A tryptophan lies at the heart of this site, on a mostly helical face where greasy side chains alternate with charged ones. The target is a bacterial toxin of the VapC family, from a type II toxin-antitoxin system; such toxins are typically ribonucleases held in check by a partner antitoxin. The binder is a nanobody, a single antibody domain that reaches its target mainly through three loops, CDR1, CDR2 and CDR3. Both chains are numbered sequentially from their first residue.

Target sequence: MEKVIIDTDLYIDWINGGGHEDFLIQRPFLRYMSAVVLMELRAGASRQADRALVQRLYDTFARTGRLLNPSPSVFWEAGRVLLLLQRSFHYELKKRFPIINDVLIALTCREIGATLISRNVKDFKTIQRLVPFRLIAIE

Starting binder sequence: DVQLVESGGGVVQPGGSLRLSCVASGYTKRFFASGWYRQAPGKEREKVAHIFFNGRAYYADSAKGRFTISRDESKNTVYLQMNSLRPEDTAAYYCRAILDIFTPFYWGQGTLVTVSS

Modelled complex:
């Protein structure tokens, strides 16, 4: 069974409009949750009902032992990738805060052998040029 | 085990209304999401509507403005109120429930809706 981490944007699409249910639920993936993804979901949940839904996701992944923090090695390698993003692709980290989270998510996928599923094709393909990880890009 | 039983289907004239019910048993916690699907003869099963435990609802384009999904948690029941019915709404309607993202889907056996003169 393929290990996957699902990016924040797919959860948002599902919550708001029911999109991407096949990747989120139906397919026989071994689903892990990034704590970074949950942090982004929680930060964006301005309504109480949305916060309750994010809490339920947290509880489910924590209870099953599938909620992952970035490891110290992931943070260390992220520093290298972020340096190269600045030097080679002219990212300005102060203006591109979400890229830091994207790097942490991608490197967590690499560390555990998971495929990342995301709609953010541009940024993750740029990261892929600096460090290998598997990506399923959703349009 | 979780069981879903639909009711409320029948024969109705165009422009009429029906209320479908889906009663869940064998489970004491709130489902993550519940929904209604339909399948017309010779067609693939399609989503009509779903509702998350927090009350957020989604509707397929074909259902928007005519159908309303709702929950009665005290009766462990999910409803689909179908108004302004059209012949193309004729289908078997199935209830589906999602306990959480790690469990298989639970399906009801279906209830028939026929919209005809």
């Amino acid at each position: 069974m393929e290990k996957v981490i699902i990016d924040t944007d797919l959860y948002i699409d599902w919550i708001n409009g029911g999109g991407h249910e096949d990747f989120l639920i139906q397919r026989p993936f071994l689903r892990y949750m990034s704590a970074v993804v949950l942090m982004e979901l929680r930060a964006g949940a301005s309504r109480q009902a949305d916060r309750a839904l994010v809490q339920r996701l947290y509880d489910t992944f924590a209870r099953t032992g599938r909620l992952l923090n970035p490891s110290p090695s992931v943070f260390w390698e992220a520093g290298r990738v972020l340096l190269l993003l600045q030097r080679s692709f002219h990212y300005e980290l102060k203006k591109r805060f979400p890229i830091i989270n994207d790097v942490l998510i991608a490197l967590t996928c690499r560390e555990i052998g998971a495929t990342l599923i995301s709609r953010n094709v541009k940024d993750f393909k740029t990261i892929q040029r600096l460090v290998p990880f598997r990506l399923i890009a959703i349009e | 085990d979780v069981q879903l039983v639909e009711s409320g289907g029948g024969v109705v004239q165009p422009g009429g209304s029906l209320r479908l019910s889906c009663v869940a048993s064998g489970y004491t916690k709130r489902f993550f999401a519940s929904g209604w699907y339909r399948q017309a003869p010779g067609k693939e099963r399609e989503k009509v509507a779903h509702i998350f435990f927090n009350g957020r609802a989604y509707y397929a384009d074909s259902a928007k403005g005519r159908f309303t999904i709702s929950r009665d948690e005290s009766k462990n029941t999910v409803y689909l109120q179908m108004n302004s019915l059209r012949p193309e709404d004729t289908a078997a309607y199935y209830c589906r429930a999602i306990l959480d993202i790690f469990t298989p889907f639970y399906w009801g056996q279906g209830t028939l809706v026929t919209v005809s003169s």

The tryptophan is W14 of the target. Around it lie the target's apolar residues L53, L57 and F61, the acids E21 and D50, and the bases R47, R56, R63 and R66. In the starting binder, F32 of CDR1 and F52 of CDR2 both cover W14, while F53 sits beside them on target L53. Binder R56 pairs with target D50, R96 with E21, and D100 with R63. F102 lies over T60 and F61, and F105 over I25 and Q26.

Every structure and every change in binding described here is a model's prediction; none of it has been observed in an experiment.

The first variant makes two changes in CDR2: N to H at position 54 and R to D at position 56. If tested, it should come out behind the template. In the template, N54 hydrogen-bonds to the backbone of target A49, and binder R56 forms a salt bridge with D50 as well as hydrogen bonds to N16 and the I15 backbone. The model finds no reliable placement for the variant, so its new contacts cannot be read. A likely factor is charge, since D56 would put an acid where the template's arginine meets an acid. The histidine's share is unknown, and the template stays.

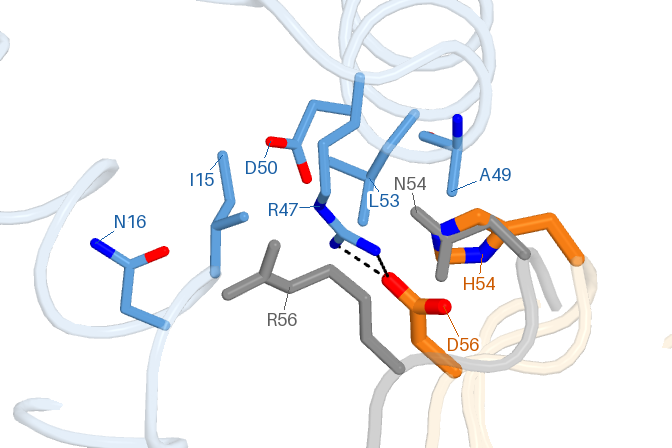
Close-up of N54H and R56D, with target residues I15, N16, R47, A49, D50 and L53; the old side chains are gray, the new ones orange and the target's residues blue. These views use one predicted model apiece and draw its polar contacts as dashes; the discussion ignores those that don't recur across predictions.

The next variant alters the binder in CDR3, with R to L at position 96 and D to S at position 100. Its predicted grip on the target is thereby loosened, and by a large margin. Both original residues form salt bridges, R96 with target E21 and D100 with target R63. Neither leucine nor serine carries a charge, so both pairings must be lost, which probably explains much of the drop. The variant has no trustworthy modelled pose, and the two losses cannot be separated. The template is unchanged.

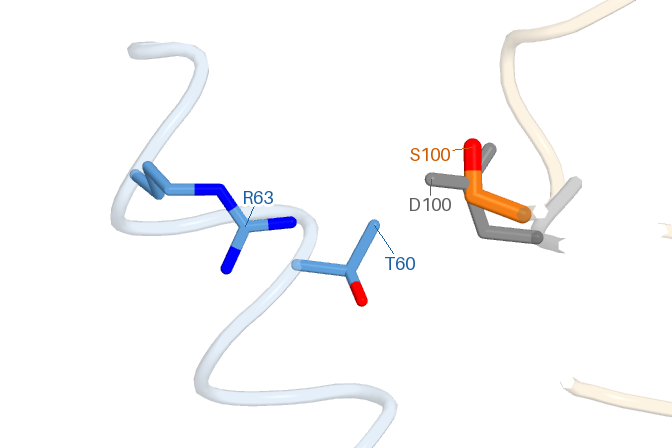
Close-up of D100S, with target residues T60 and R63.

Three aromatic positions change together in the following variant: F to Y at position 32, F to Y at position 52 and F to E at position 102. With these changes, the overall complex seems about as tightly bound as before, by the model's estimate. Y32 keeps W14, target R56 and L57 and adds hydrogen bonds to T60 and the backbone of target R56, but gives up L53. Y52 stays on W14 yet leaves I15 and L53. E102 trades the template's contacts with T60, F61 and T64 for a salt bridge with R66. Gains and losses may simply offset each other. With no clear advance, the template is kept.

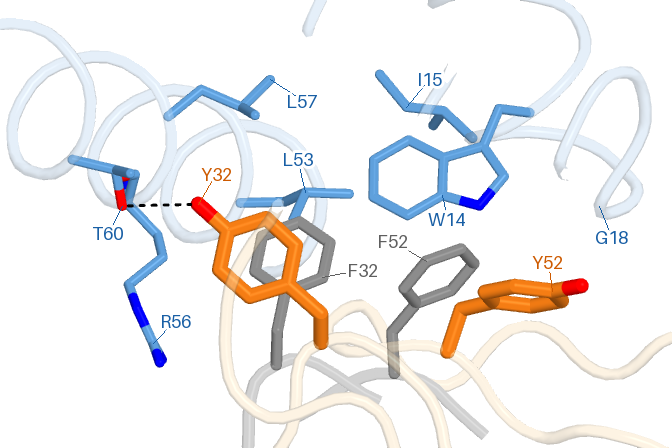
Close-up of F32Y and F52Y, with target residues W14, I15, G18, L53, R56, L57 and T60.

Another variant combines Y to R at position 58, R to L at position 96 and F to M at position 102. With these changes, the binder is predicted to bind the target less tightly. Y58 rests against G17 in the template, R96 pairs with E21, and F102 covers T60, F61 and T64 beside R66. The model gives no dependable pose for the replacements. L96 cannot keep the charge pairing with E21, a plausible contributor here, but the changes at 58 and 102 are not isolated. The template carries on as it was.

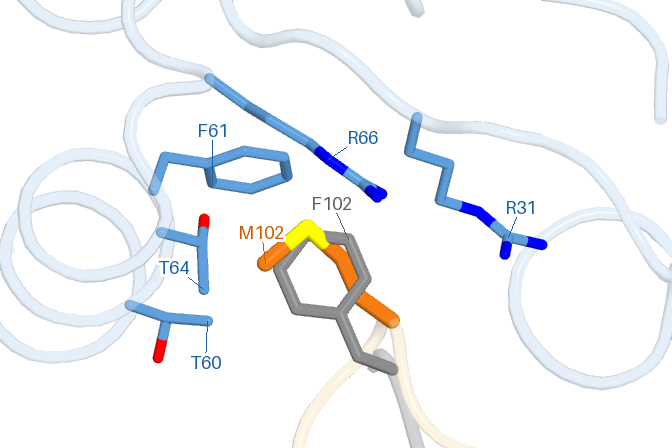
Close-up of F102M, with target residues R31, T60, F61, T64 and R66.

Position 58 changes again in the next variant, this time Y to V, together with D to V at position 100. Carrying these changes, the binder is predicted to be strongly impaired in binding relative to the template. The original Y58 lies against G17, and D100 makes its salt bridge with R63. Valine is uncharged, so it cannot replace that bridge; this is the more evident chemical loss. No firm pose exists to show what V58 does, and its part remains open. The template is retained.

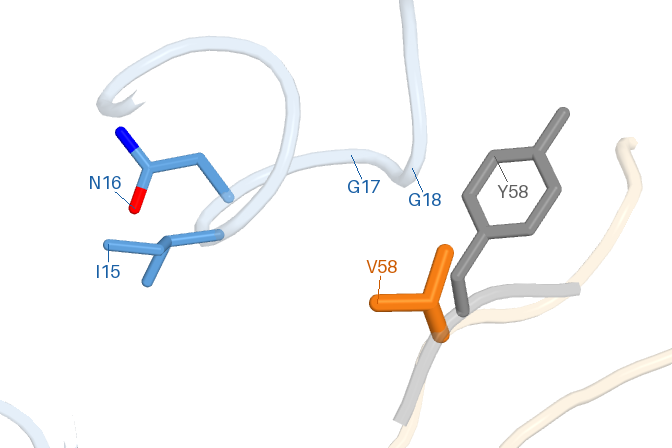
Close-up of Y58V, with target residues I15, N16, G17 and G18.

Two phenylalanines are replaced next: F to L at position 32 in CDR1 and F to Y at position 53 in CDR2. If tested, this variant should come out ahead of the template. L32 keeps only W14, where F32 also reached L53, target R56 and L57. Y53 holds the same neighbors as F53, namely A52, L53 and target R56. Elsewhere, Y27 gains a hydrogen bond to target R56, and N54 exchanges its bond to the A49 backbone for one to D50. Those new polar contacts may help, although the model does not show which change brings the benefit. Both are carried forward in the new template.

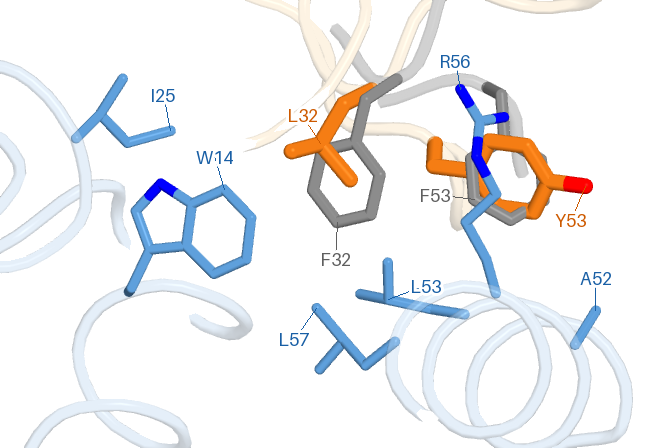
Close-up of F32L and F53Y, with target residues W14, I25, A52, L53, R56 and L57.

The binder is next altered by an exchange within CDR2: N to R at position 54 and R to N at position 56. Its predicted grip on the target is thereby kept about as it was. R54 takes over the salt bridge with D50 that binder R56 makes in the template, and adds a hydrogen bond to N16. It also sits close to R47, a like charge, just as binder R56 does. N56 is left with a hydrogen bond to the N16 backbone. The result is consistent with the arginine's charge serving D50 from either position. The template does not change.

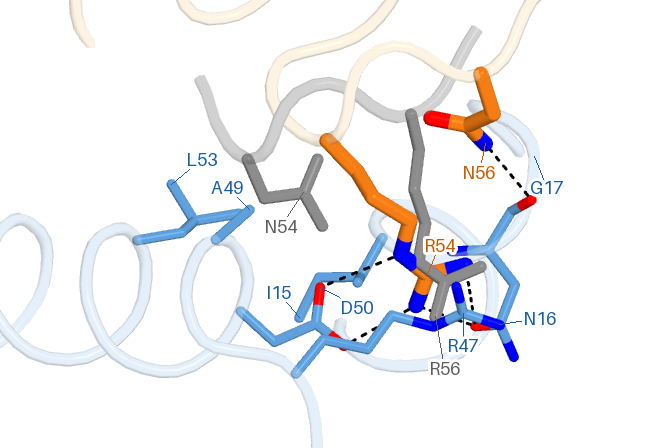
Close-up of N54R and R56N, with target residues I15, N16, G17, R47, A49, D50 and L53.

The following variant pairs R to G at position 56 with D to E at position 100. With both in place, the overall complex seems more loosely bound, according to the model. In the template, binder R56 bridges to D50, and D100 pairs with R63 while hydrogen-bonding to T60. G56 has no side chain to reach the target and makes no lasting contact. E100 preserves the salt bridge with R63 but loses T60. The missing charge at 56 is a reasonable explanation, though the longer acid at 100 may also cost something. The template remains in place.

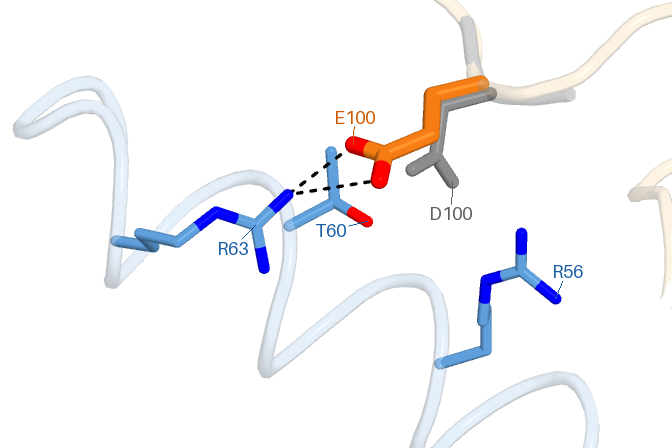
Close-up of D100E, with target residues R56, T60 and R63.

A variant with three changes follows: Y to T at position 53, D to Q at position 100 and I to V at position 101. With these, the binder is predicted to bind the target far less tightly. Y53 covers A52, L53 and target R56 in the template; D100 contacts T60 and R63; and I101 rests on F61. The model offers no credible placement for any replacement. Threonine is much smaller than tyrosine and glutamine has no charge, so both surface coverage and the bridge to R63 are likely to suffer. Their separate effects are unresolved, and the template stands.

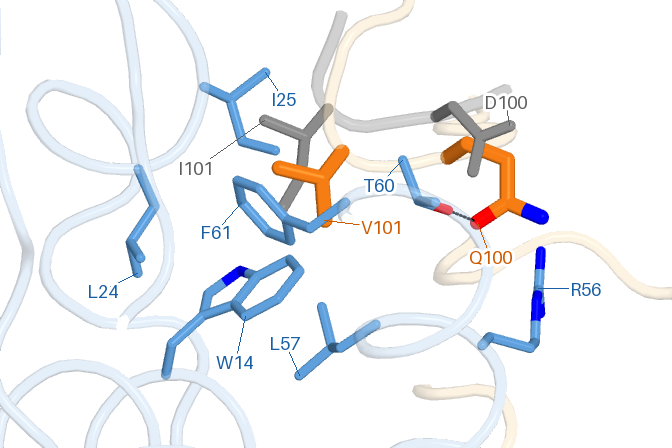
Close-up of D100Q and I101V, with target residues W14, L24, I25, R56, L57, T60 and F61.

The next variant carries K to H at position 29 in CDR1 and I to L at position 98 in CDR3. In relation to the template, the binder is predicted to be improved in binding. Position 29 has no stable contact with the target before or after the change. I98 and L98 both lie against I25, one apolar side chain replacing another of the same size. These contacts do not explain the gain, so neither change can be credited with it. Both enter the new template.

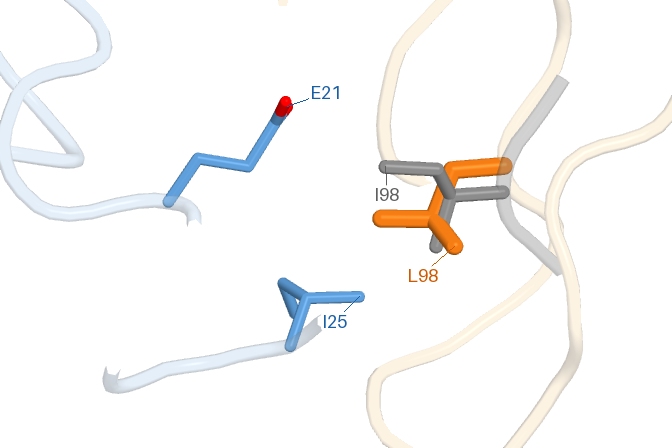
Close-up of I98L, with target residues E21 and I25.

Two CDR1 residues facing target R56 change next: Y to Q at position 27 and R to E at position 30. If tested, this variant should come out behind the template. Y27 loses its hydrogen bond to target R56, and Q27 finds no steady partner. The contact at position 30 survives because it comes from the binder's backbone, whichever side chain is present. L32 meanwhile gains L53 and target R56, which evidently does not compensate. The lost tyrosine bond is one possible cause, but the charge reversal at 30 is not ruled out. The template is not replaced.

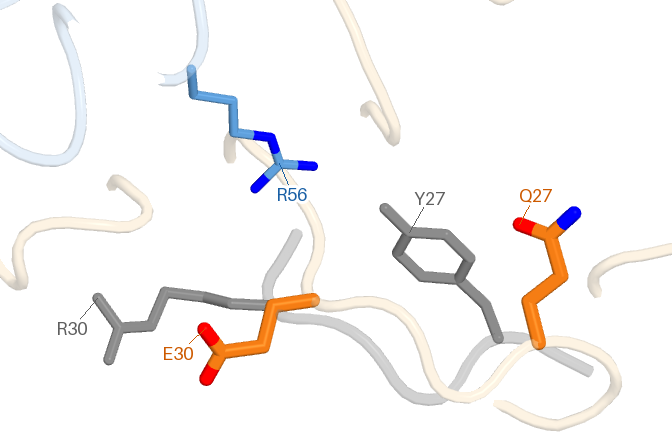
Close-up of Y27Q and R30E, with target residue R56.

Two milder substitutions are then combined, R to K at position 56 and D to N at position 100. The binder's predicted grip on the target is thereby loosened severely. In the template, binder R56 holds D50, and D100 both touches T60 and hydrogen-bonds to it. Lysine keeps the positive charge, whereas asparagine removes the negative one, so the loss of charge at 100 is the likelier problem. That remains an inference, because the variant lacks a reliable pose and the changes are not tested apart. The template persists.

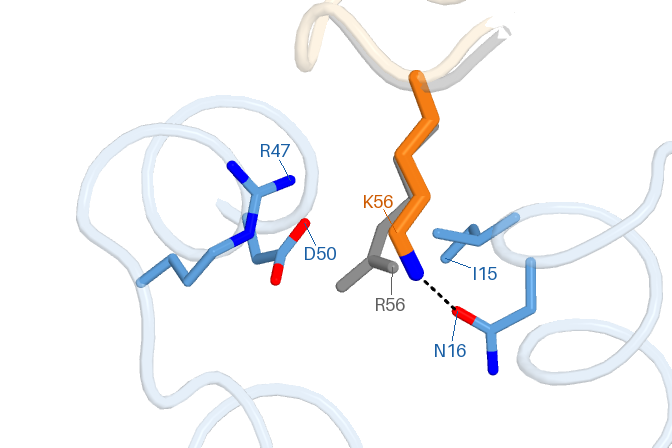
Close-up of R56K, with target residues I15, N16, R47 and D50.

Another variant has R to G at position 30 and L to E at position 99. With these changes, the overall complex seems more loosely bound in the model. Both template residues reach target R56 through backbone hydrogen bonds. E99 keeps its bond, while G30 makes only a marginal contact. Nearby, Y53 moves off A52 and target R56 onto A49, and N54 loses L53. A shift in the loops could account for the decline, since glycine makes a backbone more flexible, but the contacts do not settle the matter. The template is left alone.

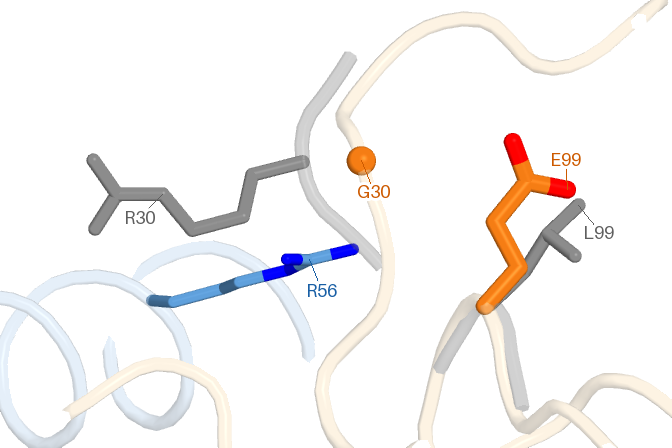
Close-up of R30G and L99E, with target residue R56.

CDR2 is changed at two positions next, F to V at position 52 and N to L at position 54. This binder is predicted to bind the target much less tightly. F52 covers W14, I15 and G18 in the template, while N54 hydrogen-bonds to D50 and lies on A49 and L53, with a backbone bond to R47. Leucine cannot form a side-chain hydrogen bond, so the link to D50 goes, a probable part of the loss. The variant has no pose firm enough to show how V52 sits. The template is kept.

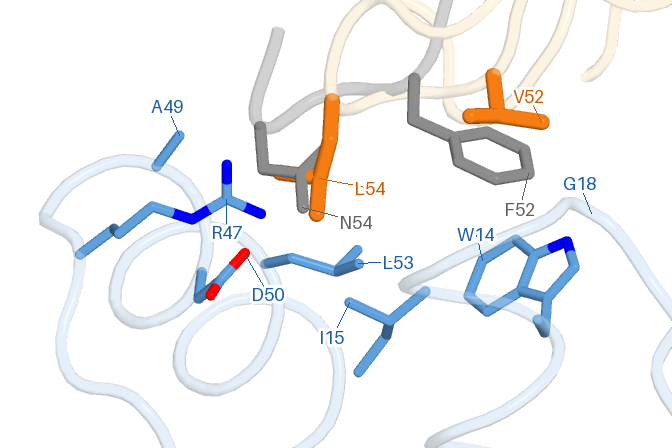
Close-up of F52V and N54L, with target residues W14, I15, G18, R47, A49, D50 and L53.

The next variant combines F to A at position 52, N to R at position 54 and F to D at position 102. Carrying these changes, the binder is predicted to be improved in binding relative to the template. A52 gives up W14 and rests on G17. R54 forms a salt bridge with D50, hydrogen-bonds to N16 and makes a backbone-to-backbone bond with I15, despite lying near the like-charged R47. D102 keeps T60, loses F61 and T64, and gains a salt bridge with R66. Elsewhere, H50 bonds to the G17 backbone and Y53 to the A49 backbone. The new charge pairs offer a reasonable explanation, though the three changes are not separated. All are carried forward in the new template.

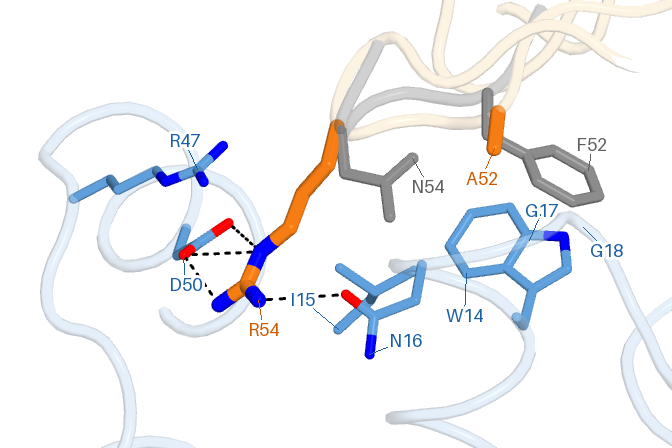
Close-up of F52A and N54R, with target residues W14, I15, N16, G17, G18, R47 and D50, and the old binder laid onto the new pose.

The following variant has H to E at position 50 and Y to V at position 53. If tested, it should come out far behind the template. H50's bond to the G17 backbone disappears, and E50 instead sits near E21, another acid. V53 still touches I15 and L53 and reaches W14, but it loses A49 and has no hydroxyl with which to bond to that residue's backbone. Repulsion between acids and the missing polar bond both fit the large drop, in unknown proportions. The template holds.

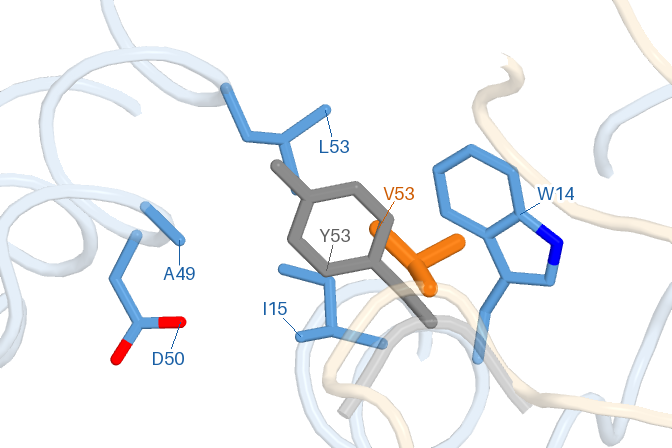
Close-up of Y53V, with target residues W14, I15, A49, D50 and L53.

Position 56 changes once more, R to L, alongside Y to F at position 58. The binder's predicted grip on the target is thereby kept about as it was. With R54 now serving D50, binder R56 only grazes N16, and L56 does the same. F58 rests on G17 just as Y58 does, which suggests that the tyrosine's hydroxyl matters little here. Small shifts bring Y53 to W14 and I101 to L53, while L32 leaves W14. With no clear gain, the template is unaltered.

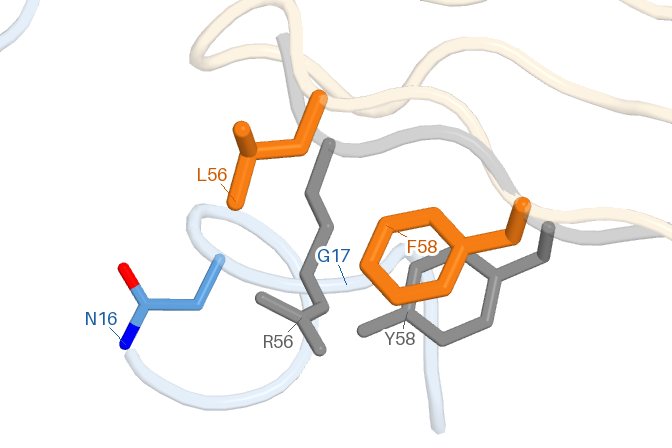
Close-up of R56L and Y58F, with target residues N16 and G17.

Another variant enlarges one CDR3 side chain and trims a second: I to F at position 101 and F to A at position 105. With these changes, the overall complex seems more loosely bound, again by prediction. F101 keeps target R56 and L57 and adds W14 and L53, but gives up T60. F105 covers E21, I25 and Q26 in the template, whereas A105 retains only a trace of Q26. The surface lost with the second aromatic ring probably outweighs what the first gains, though the two are not tested separately. The template is not displaced.

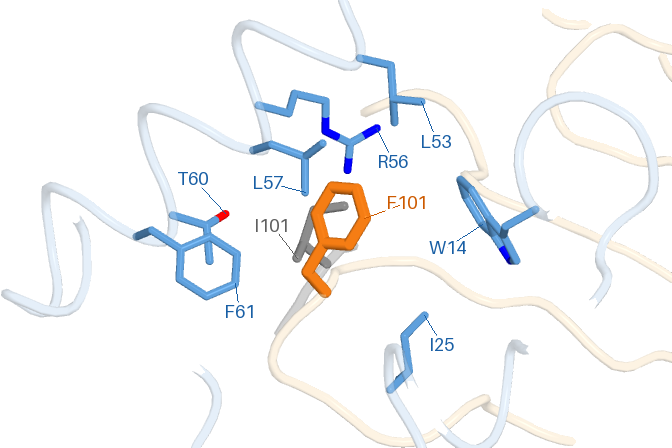
Close-up of I101F, with target residues W14, I25, L53, R56, L57, T60 and F61.

The overall best is therefore the template formed by F52A, N54R and F102D on top of F32L, F53Y, K29H and I98L. It is predicted to bind far better than the starting binder, and its modelled interface is held with moderate confidence.

Final binder sequence: DVQLVESGGGVVQPGGSLRLSCVASGYTHRFLASGWYRQAPGKEREKVAHIAYRGRAYYADSAKGRFTISRDESKNTVYLQMNSLRPEDTAAYYCRALLDIDTPFYWGQGTLVTVSS

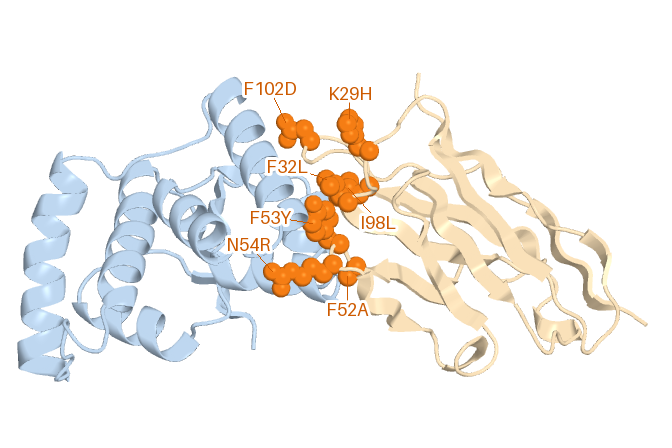
The whole final complex, with the target in pale blue, the binder in pale orange and the side chains that differ from the starting binder as orange spheres.

Taken together, the predictions favor a binder that matches this target's charges at its edges and covers the apolar surface between them. In CDR2, D50 wants a positive partner. Arginine serves at position 56 or 54, and once it stands at 54, position 56 tolerates leucine. Position 53 favors a large aromatic side chain: tyrosine appears in the best design, while threonine and valine both come with large losses. Position 50 suits histidine, and an acid there faces E21. Position 52 is less clear, since tyrosine and alanine are tolerated in their combinations but valine accompanies a steep drop. At 58, phenylalanine does as well as tyrosine, while arginine and valine appear only in weaker variants.

In CDR3, an acid at position 100 looks important. Every replacement tried there weakens the predicted binding, even glutamate, though always alongside another change. In the final model, D100 pairs with target R56. R96 is best left to face E21, because leucine there appears only in weaker variants. Position 102 can carry an acid toward R66, position 98 accepts leucine against I25, and position 101 favors isoleucine over the valine and phenylalanine tried. F105 is worth keeping for its cover of I25 and its neighbors.

In CDR1, leucine at 32 and tyrosine at 27 belong to the best design, and the changes tried at 30 come with losses. What to avoid follows from the same pattern: acids placed near E21 or D50, uncharged residues in place of R96 or D100, and small side chains where Y53 or F105 covers the surface. Because most changes are made together, these preferences are better treated as hypotheses to test one at a time than as settled rules.